# Side-chain replacements in a nanobody against NfuA

The target is the Fe/S biogenesis protein NfuA of *Pseudomonas savastanoi* pv. *phaseolicola*.

Target sequence: MTAITITDAAHDYLADLLEKQNTPGIGIRVFITQPGTQYAETCIAYCKPGEEKPEDKAIGLKSFTAWIDGFSEAFLDDAVVDYATDRMGGQLTIKAPNAKVPMVNADSPINERINYYLQTEINPGLASHGGQVTLIDVVEEEAKNIAVLQFGGGCQGCGQADVTLKEGIERTLLERIPELSGVRDVTDHTQKENAYY

Starting nanobody, numbered sequentially: EVQLVESGGGLVQPGGSLRLSCAASGFTFSSYAMGWFRQAPGQEREFVAAISSSGGSTDYSDSAEGRFTISRDNAKNTVYLQMNSLKPEDTGVYFCARKSYDGDNGIYLVWGQGTQVTVSS

Predicted starting complex, target first:
């Protein structure tokens, strides 16, 4: 799960930049500042021979080596570096689905684990139609943990997310988080709290 | 042809101030977010501050917050870092960097050669 993808277009752009450095064996180093926070930023710097660090992971590309900072590696999992062109020229871009997701384990608080799976397994699949899901709260009802979720973007075409979509998301979260008993749309949660029953 | 040239570094006593400048050329400066980074010997390059293309939004590392101020002058193609209350741990080479896009899809790729800041008695 340490794979970052550098597309052929991104490679070709970077190779041109490296050639201009006139330094045999030069490559790039990829690192993230403030990884696992909402402020995470991806950086690329030139890497002359010998400047790589012991923890760096090497990716051999056609024309050069990309050295992935060992401390950033997990946050770059499934990242794609691409080169996008428009009428005015091109820009190097990155989609890094895990860059802003805190590193978590089984001992992490339940809300952090839920957010991890939302960002790494659920929201990437929703992005293609403009949808996203966010965690609002984790509540305990009758000794059961319930995740209260907000379904946004394309998920709310008629004001509520598709029942089939919600059930799929629930199944994924329950499979990953043993102490979770269910999920609830924030609209349904708000109505239950305010409802006269 | 794209160039970023930092200046204003030097030796300063703890508690002192420095103002760094980064002169940009070879691109439409006002279209790009800019950042300041620093690197101490033997350490990873770390984020210090960023400023949006318009100058309307700024961000700071925890160590810079409250002591450093990033600013820009789009008419002069220059980004600045005002550093106050300097500490020995601020010692390092300070790099100006251009972000390829404003926002989450951007990458800091274009770097200056850096300017040395040394905070020492």
């Amino acid at each position: 799960m340490t794979a970052i993808t550098i597309t052929d277009a991104a490679h070709d752009y970077l190779a041109d930049l490296l050639e201009k450095q006139n330094t045999p064996g030069i490559g790039i180093r990829v690192f993230i500042t403030q990884p696992g926070t909402q402020y995470a930023e991806t950086c690329i710097a030139y890497c002359k021979p010998g400047e790589e660090k012991p923890e760096d992971k090497a990716i051999g590309l056609k024309s050069f080596t990309a050295w992935i900072d060992g401390f950033s590696e997990a946050f770059l999992d499934d990242a794609v570096v691409d080169y996008a062109t428009d009428r005015m020229g091109g820009q190097l871009t990155i989609k890094a689905p895990n860059a802003k997701v805190p590193m978590v384990n089984a001992d992490s608080p339940i809300n952090e684990r839920i957010n991890y799976y939302l960002q790494t397994e659920i929201n990437p699949g929703l992005a293609s139609h403009g949808g996203q899901v966010t965690l609002i709260d984790v509540v305990e009802e009758e000794a059961k943990n319930i995740a209260v979720l907000q379904f946004g973007g394309g998920c709310q075409g008629c004001g509520q997310a598709d029942v089939t979509l919600k059930e799929g998301i629930e199944r994924t979260l329950l499979e990953r988080i043993p102490e979770l008993s269910g999920v609830r749309d924030v609209t349904d949660h708000t109505q239950k709290e305010n409802a006269y029953y | 042809e794209v160039q970023l040239v930092e200046s204003g570094g030097g030796l300063v006593q703890p508690g002192g101030s420095l103002r760094l400048s980064c002169a940009a050329s070879g691109f439409t400066f006002s279209s790009y977010a800019m950042g300041w980074f620093r690197q101490a010997p033997g350490q990873e390059r770390e984020f210090v501050a960023a400023i949006s293309s318009s100058g309307g939004s700024t961000d700071y590392s925890d160590s810079a917050e409250g002591r450093f101020t990033i600013s820009r002058d789009n008419a002069k193609n220059t980004v600045y870092l005002q550093m106050n209350s300097l500490k020995p741990e601020d010692t390092g080479v300070y790099f100006c960097a251009r972000k390829s896009y404003d926002g989450d899809n951007g990458i800091y790729l274009v770097w200056g050669q850096g300017t040395q800041v040394t905070v020492s008695s």

All structures and binding effects described here are computed, not measured.

## 1. Ser100 to Thr

Binder Ser100, in CDR3, hydrogen-bonds to the backbone of target Leu92. Against the target, the Thr form is predicted to perform better than the starting design, and it becomes the incumbent. Thr keeps the bond and packs against target Gln91, probably through its added methyl group.

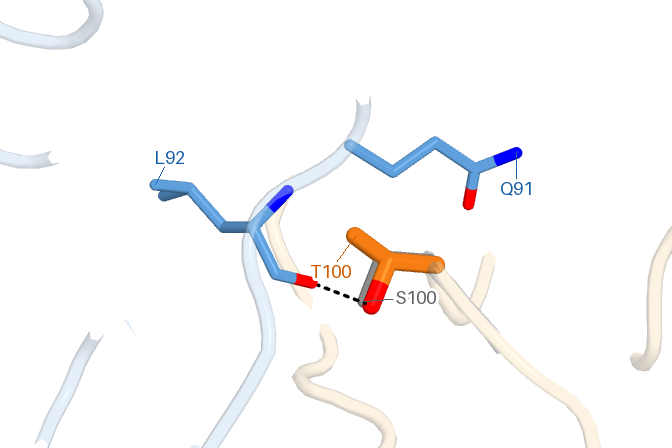
Ser100 to Thr beside target Gln91 and Leu92, with the old side chain gray, the new orange and target residues blue. In every panel, a dashed line is a polar contact in that particular model; some don't hold up in repeat predictions, and the text doesn't count them.

## 2. Gly56 to Ser and Tyr101 to Leu

Gly56 in CDR2 has no stable target contact, while Tyr101 in CDR3 rests on target Gln91 and Thr93. The pair is expected to strengthen the complex slightly and is carried forward. Ser56 stays free and Leu101 keeps both contacts, so an aromatic ring seems unnecessary there, though neither replacement can be credited alone.

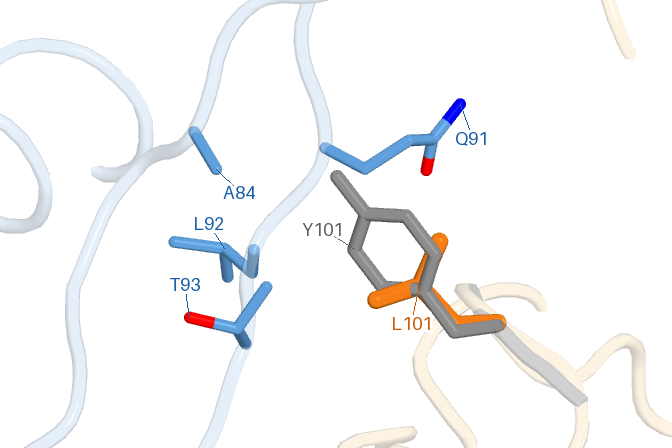
Tyr101 to Leu near target Gln91, Leu92 and Thr93.

## 3. Thr100 to Gln and Ile107 to Phe

The incumbent's Thr100 bonds to and packs against target Leu92, and Ile107 in CDR3 nestles among target Cys43, Ile44, Leu92, Thr93 and Ile94. Given both replacements, the nanobody will likely bind far worse. No reliable pose emerges, perhaps because larger side chains crowd these target strands.

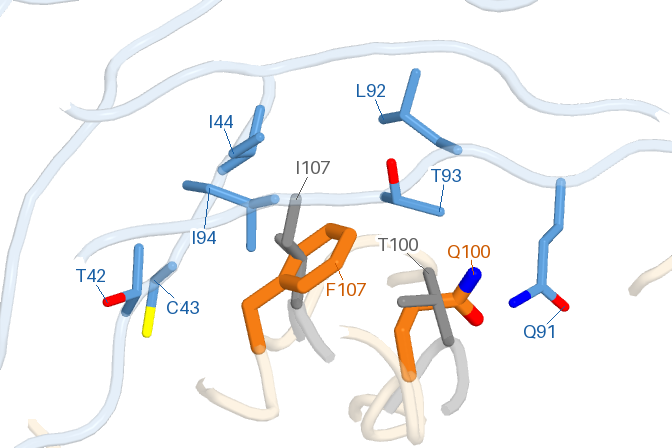
Thr100 to Gln and Ile107 to Phe with target Ile44, Leu92 and Ile94.

## 4. Thr28 to Leu

Thr28 in CDR1 makes no lasting contact with the target. All told, the Leu variant is predicted to bind much more weakly. The nanobody docks differently, with Leu28 against target Leu17, Ile44, Ala45 and Tyr46 and backbone-bonded to Ile44. An exposed hydrophobic group may favor this competing arrangement.

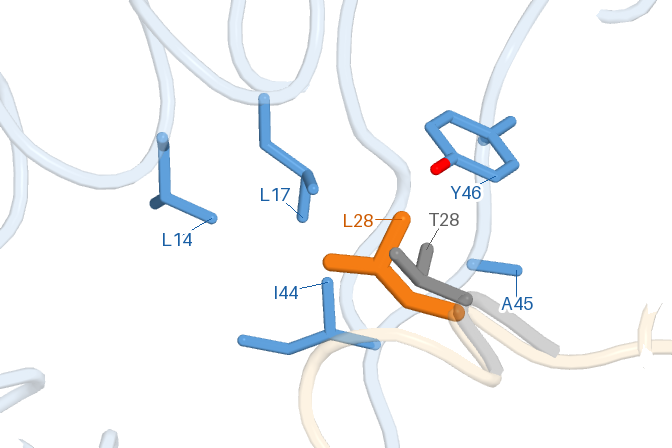
Thr28 to Leu near target Leu17, Ile44 and Tyr46, with the old binder laid onto the new pose.

## 5. Lys99 to Leu

Lys99 in CDR3 forms a salt bridge with target Glu41. The Leu form is modelled as performing far worse than the incumbent. Its placement is uncertain, plausibly because a neutral side chain cannot pair with the carboxylate.

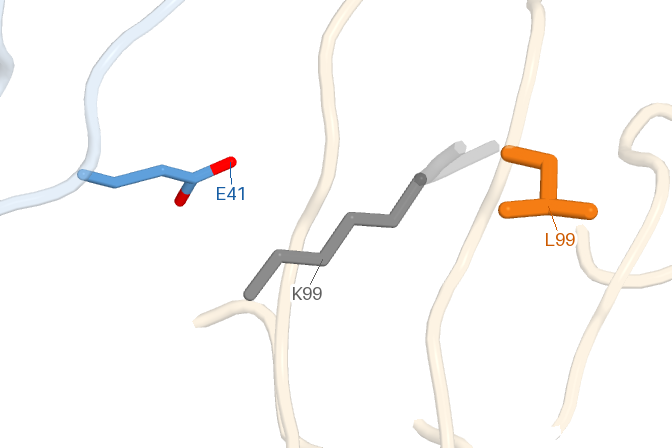
Lys99 to Leu beside target Glu41.

## 6. Thr100 to Asn and Leu101 to Gly

Binder Thr100 engages target Leu92, and binder Leu101 covers target Gln91 and Thr93. These replacements are expected to weaken the complex. Asn100 only grazes target Gln91, which gains a hydrogen bond from the Gly101 backbone but loses one from binder Tyr32. New contacts elsewhere, including Tyr32 with target Met88, apparently fail to offset the looser hold on this strand.

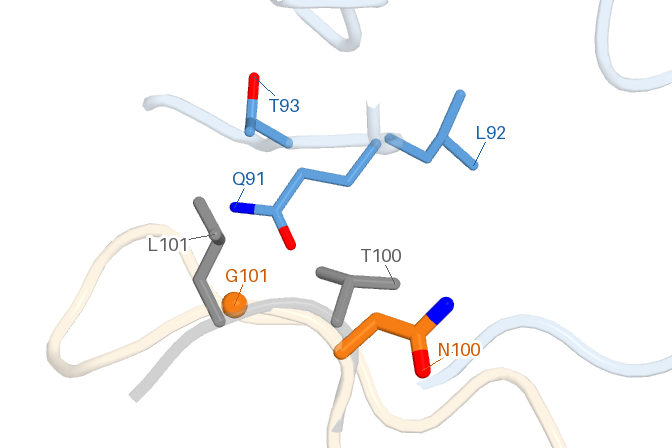
Thr100 to Asn and Leu101 to Gly along target Gln91, Leu92 and Thr93.

## 7. Thr100 to Ile and Tyr108 to His

Binder Thr100 bonds to target Leu92. Tyr108 in CDR3 lies against target Glu41 and Cys43 and pairs backbones with target Thr42 and Ile44. With both replacements, binding will likely be far worse. No dependable complex forms in the model. Ile lacks a hydroxyl and His offers a smaller ring, and either could matter.

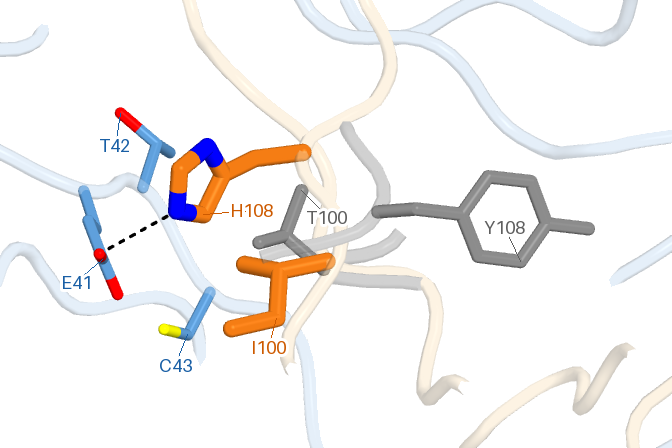
Thr100 to Ile and Tyr108 to His with target Glu41, Thr42 and Cys43, the old binder laid onto the new pose.

## 8. Leu101 to Thr and Leu109 to Tyr

Within CDR3, Leu101 touches target Gln91 and Thr93, and Leu109 touches target Ile44 and Leu92. Overall, the variant's computed binding is much weaker. Its pose is unresolved. Tyr may fit the aliphatic patch poorly, but its effect cannot be separated from that of Thr.

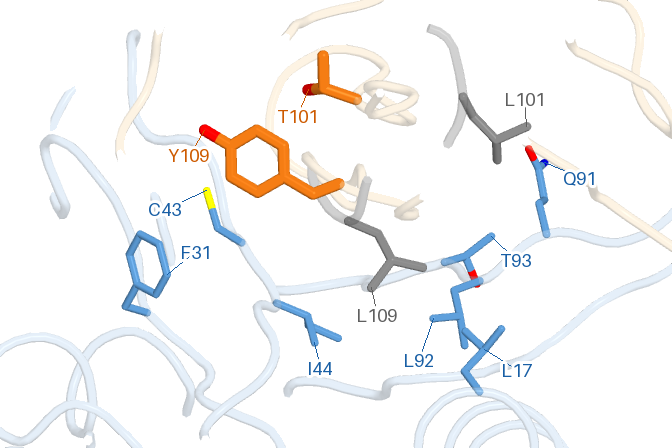
Leu101 to Thr and Leu109 to Tyr with target Ile44, Gln91, Leu92 and Thr93.

## 9. Ala33 to Pro

Ala33 in CDR1 has no persistent target partner. The Pro form is predicted to perform slightly better than the incumbent and succeeds it. Pro33 also lacks a partner, but binder Tyr32 now packs against target Gln91 as Leu101 eases away, and binder Asp59 meets target Tyr39. Proline may act indirectly by restricting the backbone.

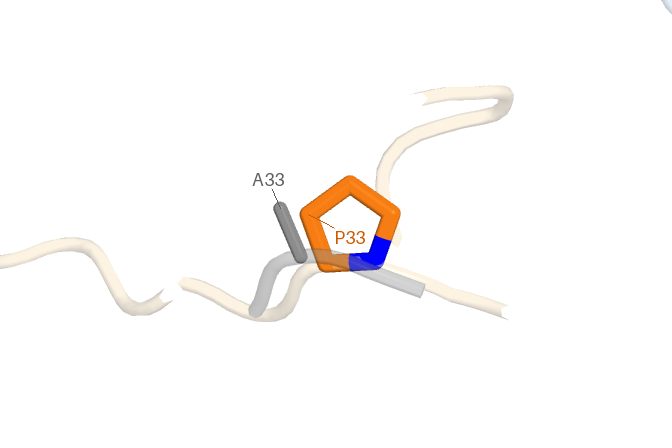
Ala33 to Pro, with no target residue near enough to draw.

## 10. Asn105 to Glu and Ile107 to Leu

Asn105 in CDR3 pairs backbones with target Ile94, while binder Ile107 spans the target strands carrying Ile44 and Leu92. The two replacements are expected to weaken the complex. Glu105 keeps the backbone bond. Leu107 touches target Thr42, Ile44 and Ile94 but loses Cys43, Leu92 and Thr93, suggesting that side-chain branching matters, although Glu may contribute.

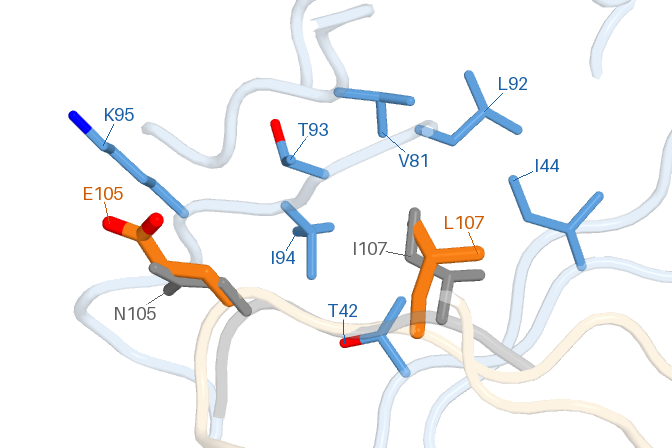
Asn105 to Glu and Ile107 to Leu among target Thr42, Ile44 and Ile94.

## 11. Gly106 to Pro

Gly106 in CDR3 just brushes target Thr42 and Ile94. Given Pro here, the nanobody will likely bind far worse. It cannot be placed with confidence. Proline's ring may forbid the conformation that aligns the nearby backbone bonds.

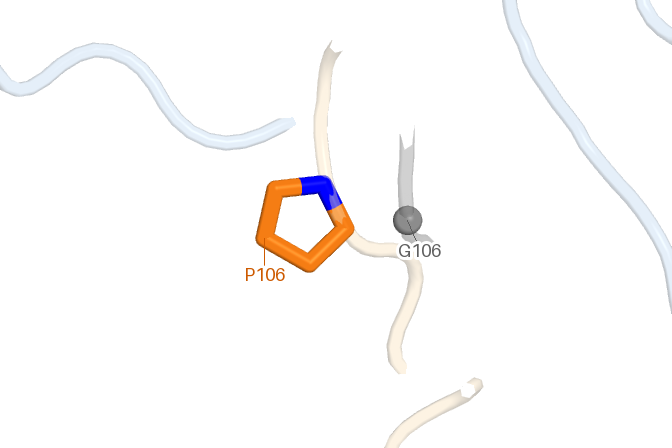
Gly106 to Pro, with no target residue within drawing range.

## 12. Thr100 to Arg and Ile107 to Leu

Binder Thr100 and Ile107 both contact target Leu92, with Ile107 also reaching target Cys43 and Ile44. Altogether, the variant is predicted to bind much more weakly. No convincing pose is found. Leu107 still allows docking in trial 10, so bulky, charged Arg is the likelier cause, though it is not tested alone.

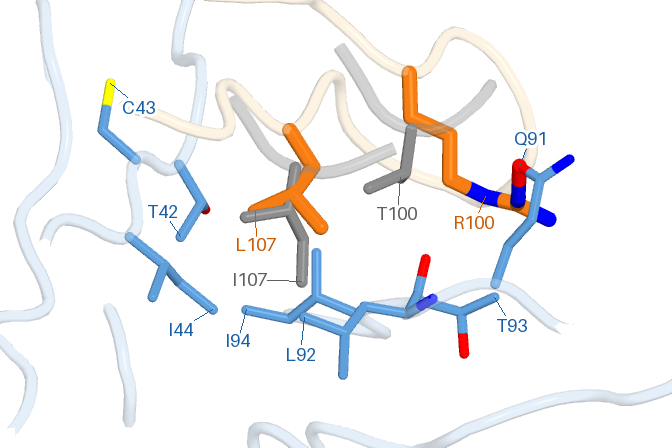
Thr100 to Arg and Ile107 to Leu with target Cys43, Ile44 and Leu92.

## 13. Tyr108 to Val

Binder Tyr108 runs along the target strand from Glu41 to Ile44. The Val form is computed to perform far worse than the incumbent. Its docking is uncertain. Val could in principle make the same backbone bonds, so the ring's packing probably matters.

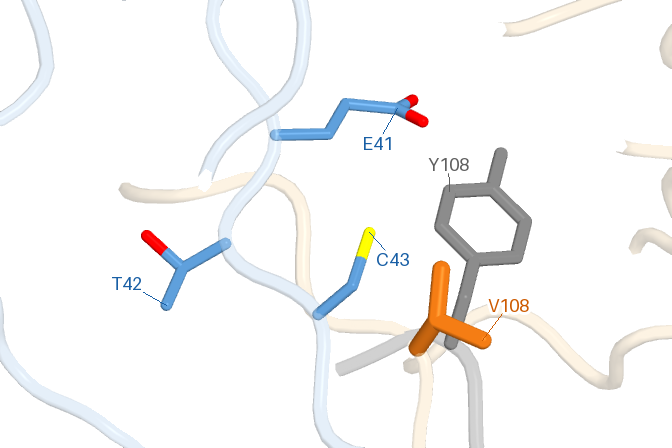
Tyr108 to Val beside target Glu41, Thr42 and Cys43.

## 14. Asp59 to Leu

Asp59 in CDR2 leans on target Tyr39. Leu is expected to weaken the complex. It keeps that contact, but binder Glu44 loses its salt bridge to target Lys53, and binder Tyr32 and Thr100 lose packing. The local contact does not explain these distant losses.

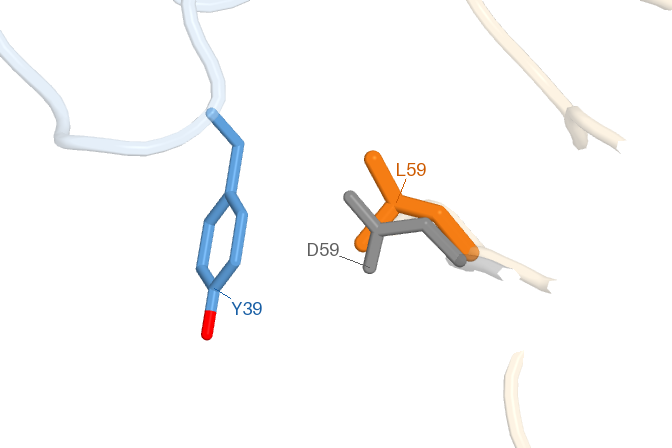
Asp59 to Leu beside target Tyr39.

## 15. Leu101 to Trp and Tyr108 to Trp

Binder Leu101 now only skims target Gln91, Leu92 and Thr93, whereas Tyr108 presses on target Glu41 and Cys43. With two tryptophans, binding will likely be far worse. The pose changes, leaving Trp108 without a stable contact and Trp101 on target Phe31, Cys43 and Ala45. The original arrangement may not accommodate the added bulk.

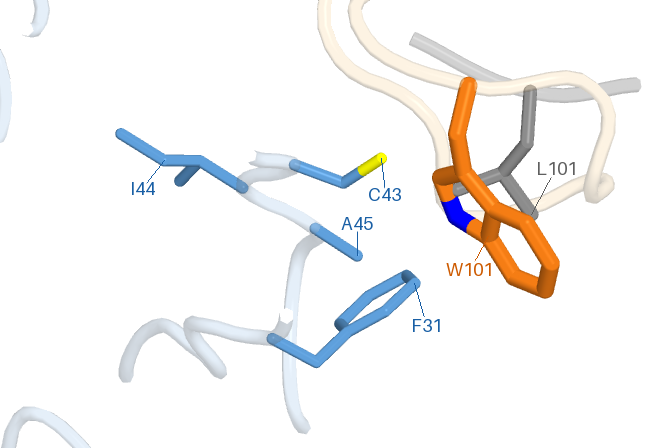
Leu101 to Trp near target Phe31, Cys43 and Ala45, with the old binder laid onto the new pose.

## 16. Thr100 to Met and Asp104 to Arg

Binder Thr100 bonds to target Leu92, and Asp104 in CDR3 forms a salt bridge with the target's Lys100. All told, modelled binding is much weaker. No trustworthy pose results. Met removes the hydroxyl and Arg sets like charges together, so either could be responsible.

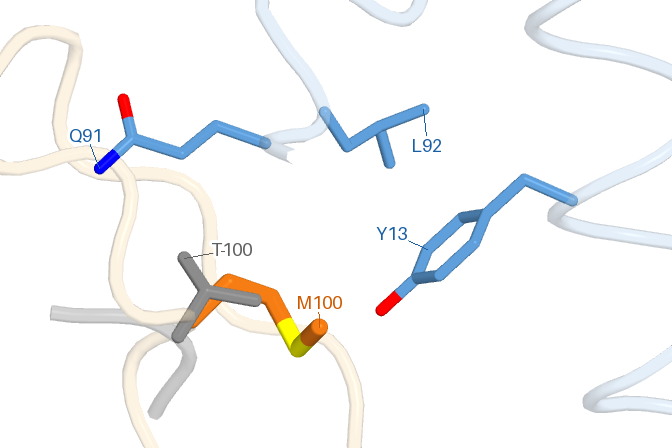
Thr100 to Met near target Tyr13, Gln91 and Leu92.

## 17. Ser56 to Gly and Leu101 to Gly

Binder Ser56 has no regular partner, and Leu101 lightly contacts target Gln91 through Thr93. The double Gly form is predicted to perform worse than the incumbent. Gly56 stays free and Gly101 scarcely reaches target Gln91. Binder Thr100 gains a backbone bond to Gln91, but binder Tyr32 and Asp59 lose their contacts, possibly because the loops become more flexible.

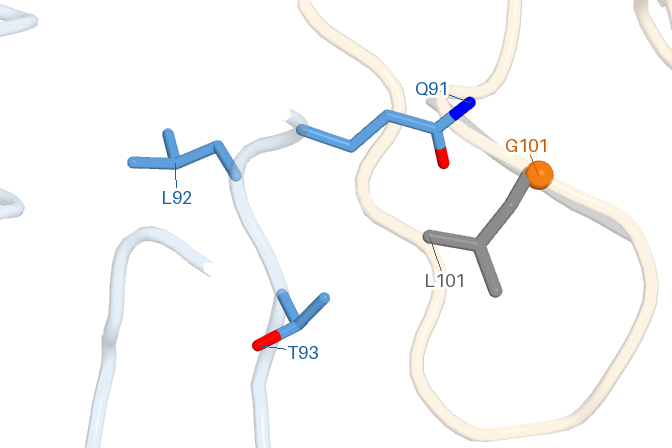
Leu101 to Gly beside target Gln91, Leu92 and Thr93.

## What the predictions favor

The best design comes from trial 9 and carries Ala33 to Pro, Gly56 to Ser, Ser100 to Thr and Tyr101 to Leu. It is predicted to bind far better than the start, with a confidently modelled interface.

Final sequence: EVQLVESGGGLVQPGGSLRLSCAASGFTFSSYPMGWFRQAPGQEREFVAAISSSGSSTDYSDSAEGRFTISRDNAKNTVYLQMNSLKPEDTGVYFCARKTLDGDNGIYLVWGQGTQVTVSS

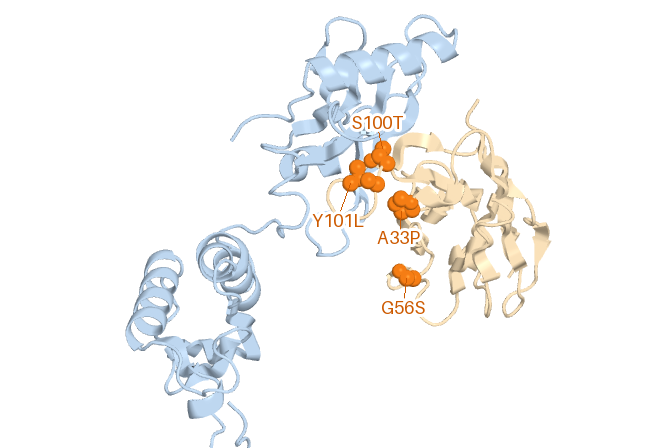
The final complex, with the target pale blue, the binder pale orange and the replaced side chains as orange spheres.

The predictions favor a CDR3 that grips two target strands, using backbone bonds from binder positions 105 and 108. They prefer Ile107 between the strands, Tyr108 against target Glu41 and Cys43, and a small hydroxyl-bearing Thr100 at target Leu92. Binder Lys99 and Asp104 complement the charges of target Glu41 and Lys100, with firmer evidence for Lys99. Leu appears suitable at 101 and 109, and Pro at 33 helps slightly. Framework Phe37, Arg45 and Trp111 cover target Phe31, Thr33 and Cys43, but are never varied.

The predictions disfavor Leu at binder positions 28, 59 or 99, Pro at 106 and Val at 108. Paired replacements also caution, less directly, against larger side chains at 100, Gly at 101, a reversed charge at 104 and altered shapes at 107 to 109.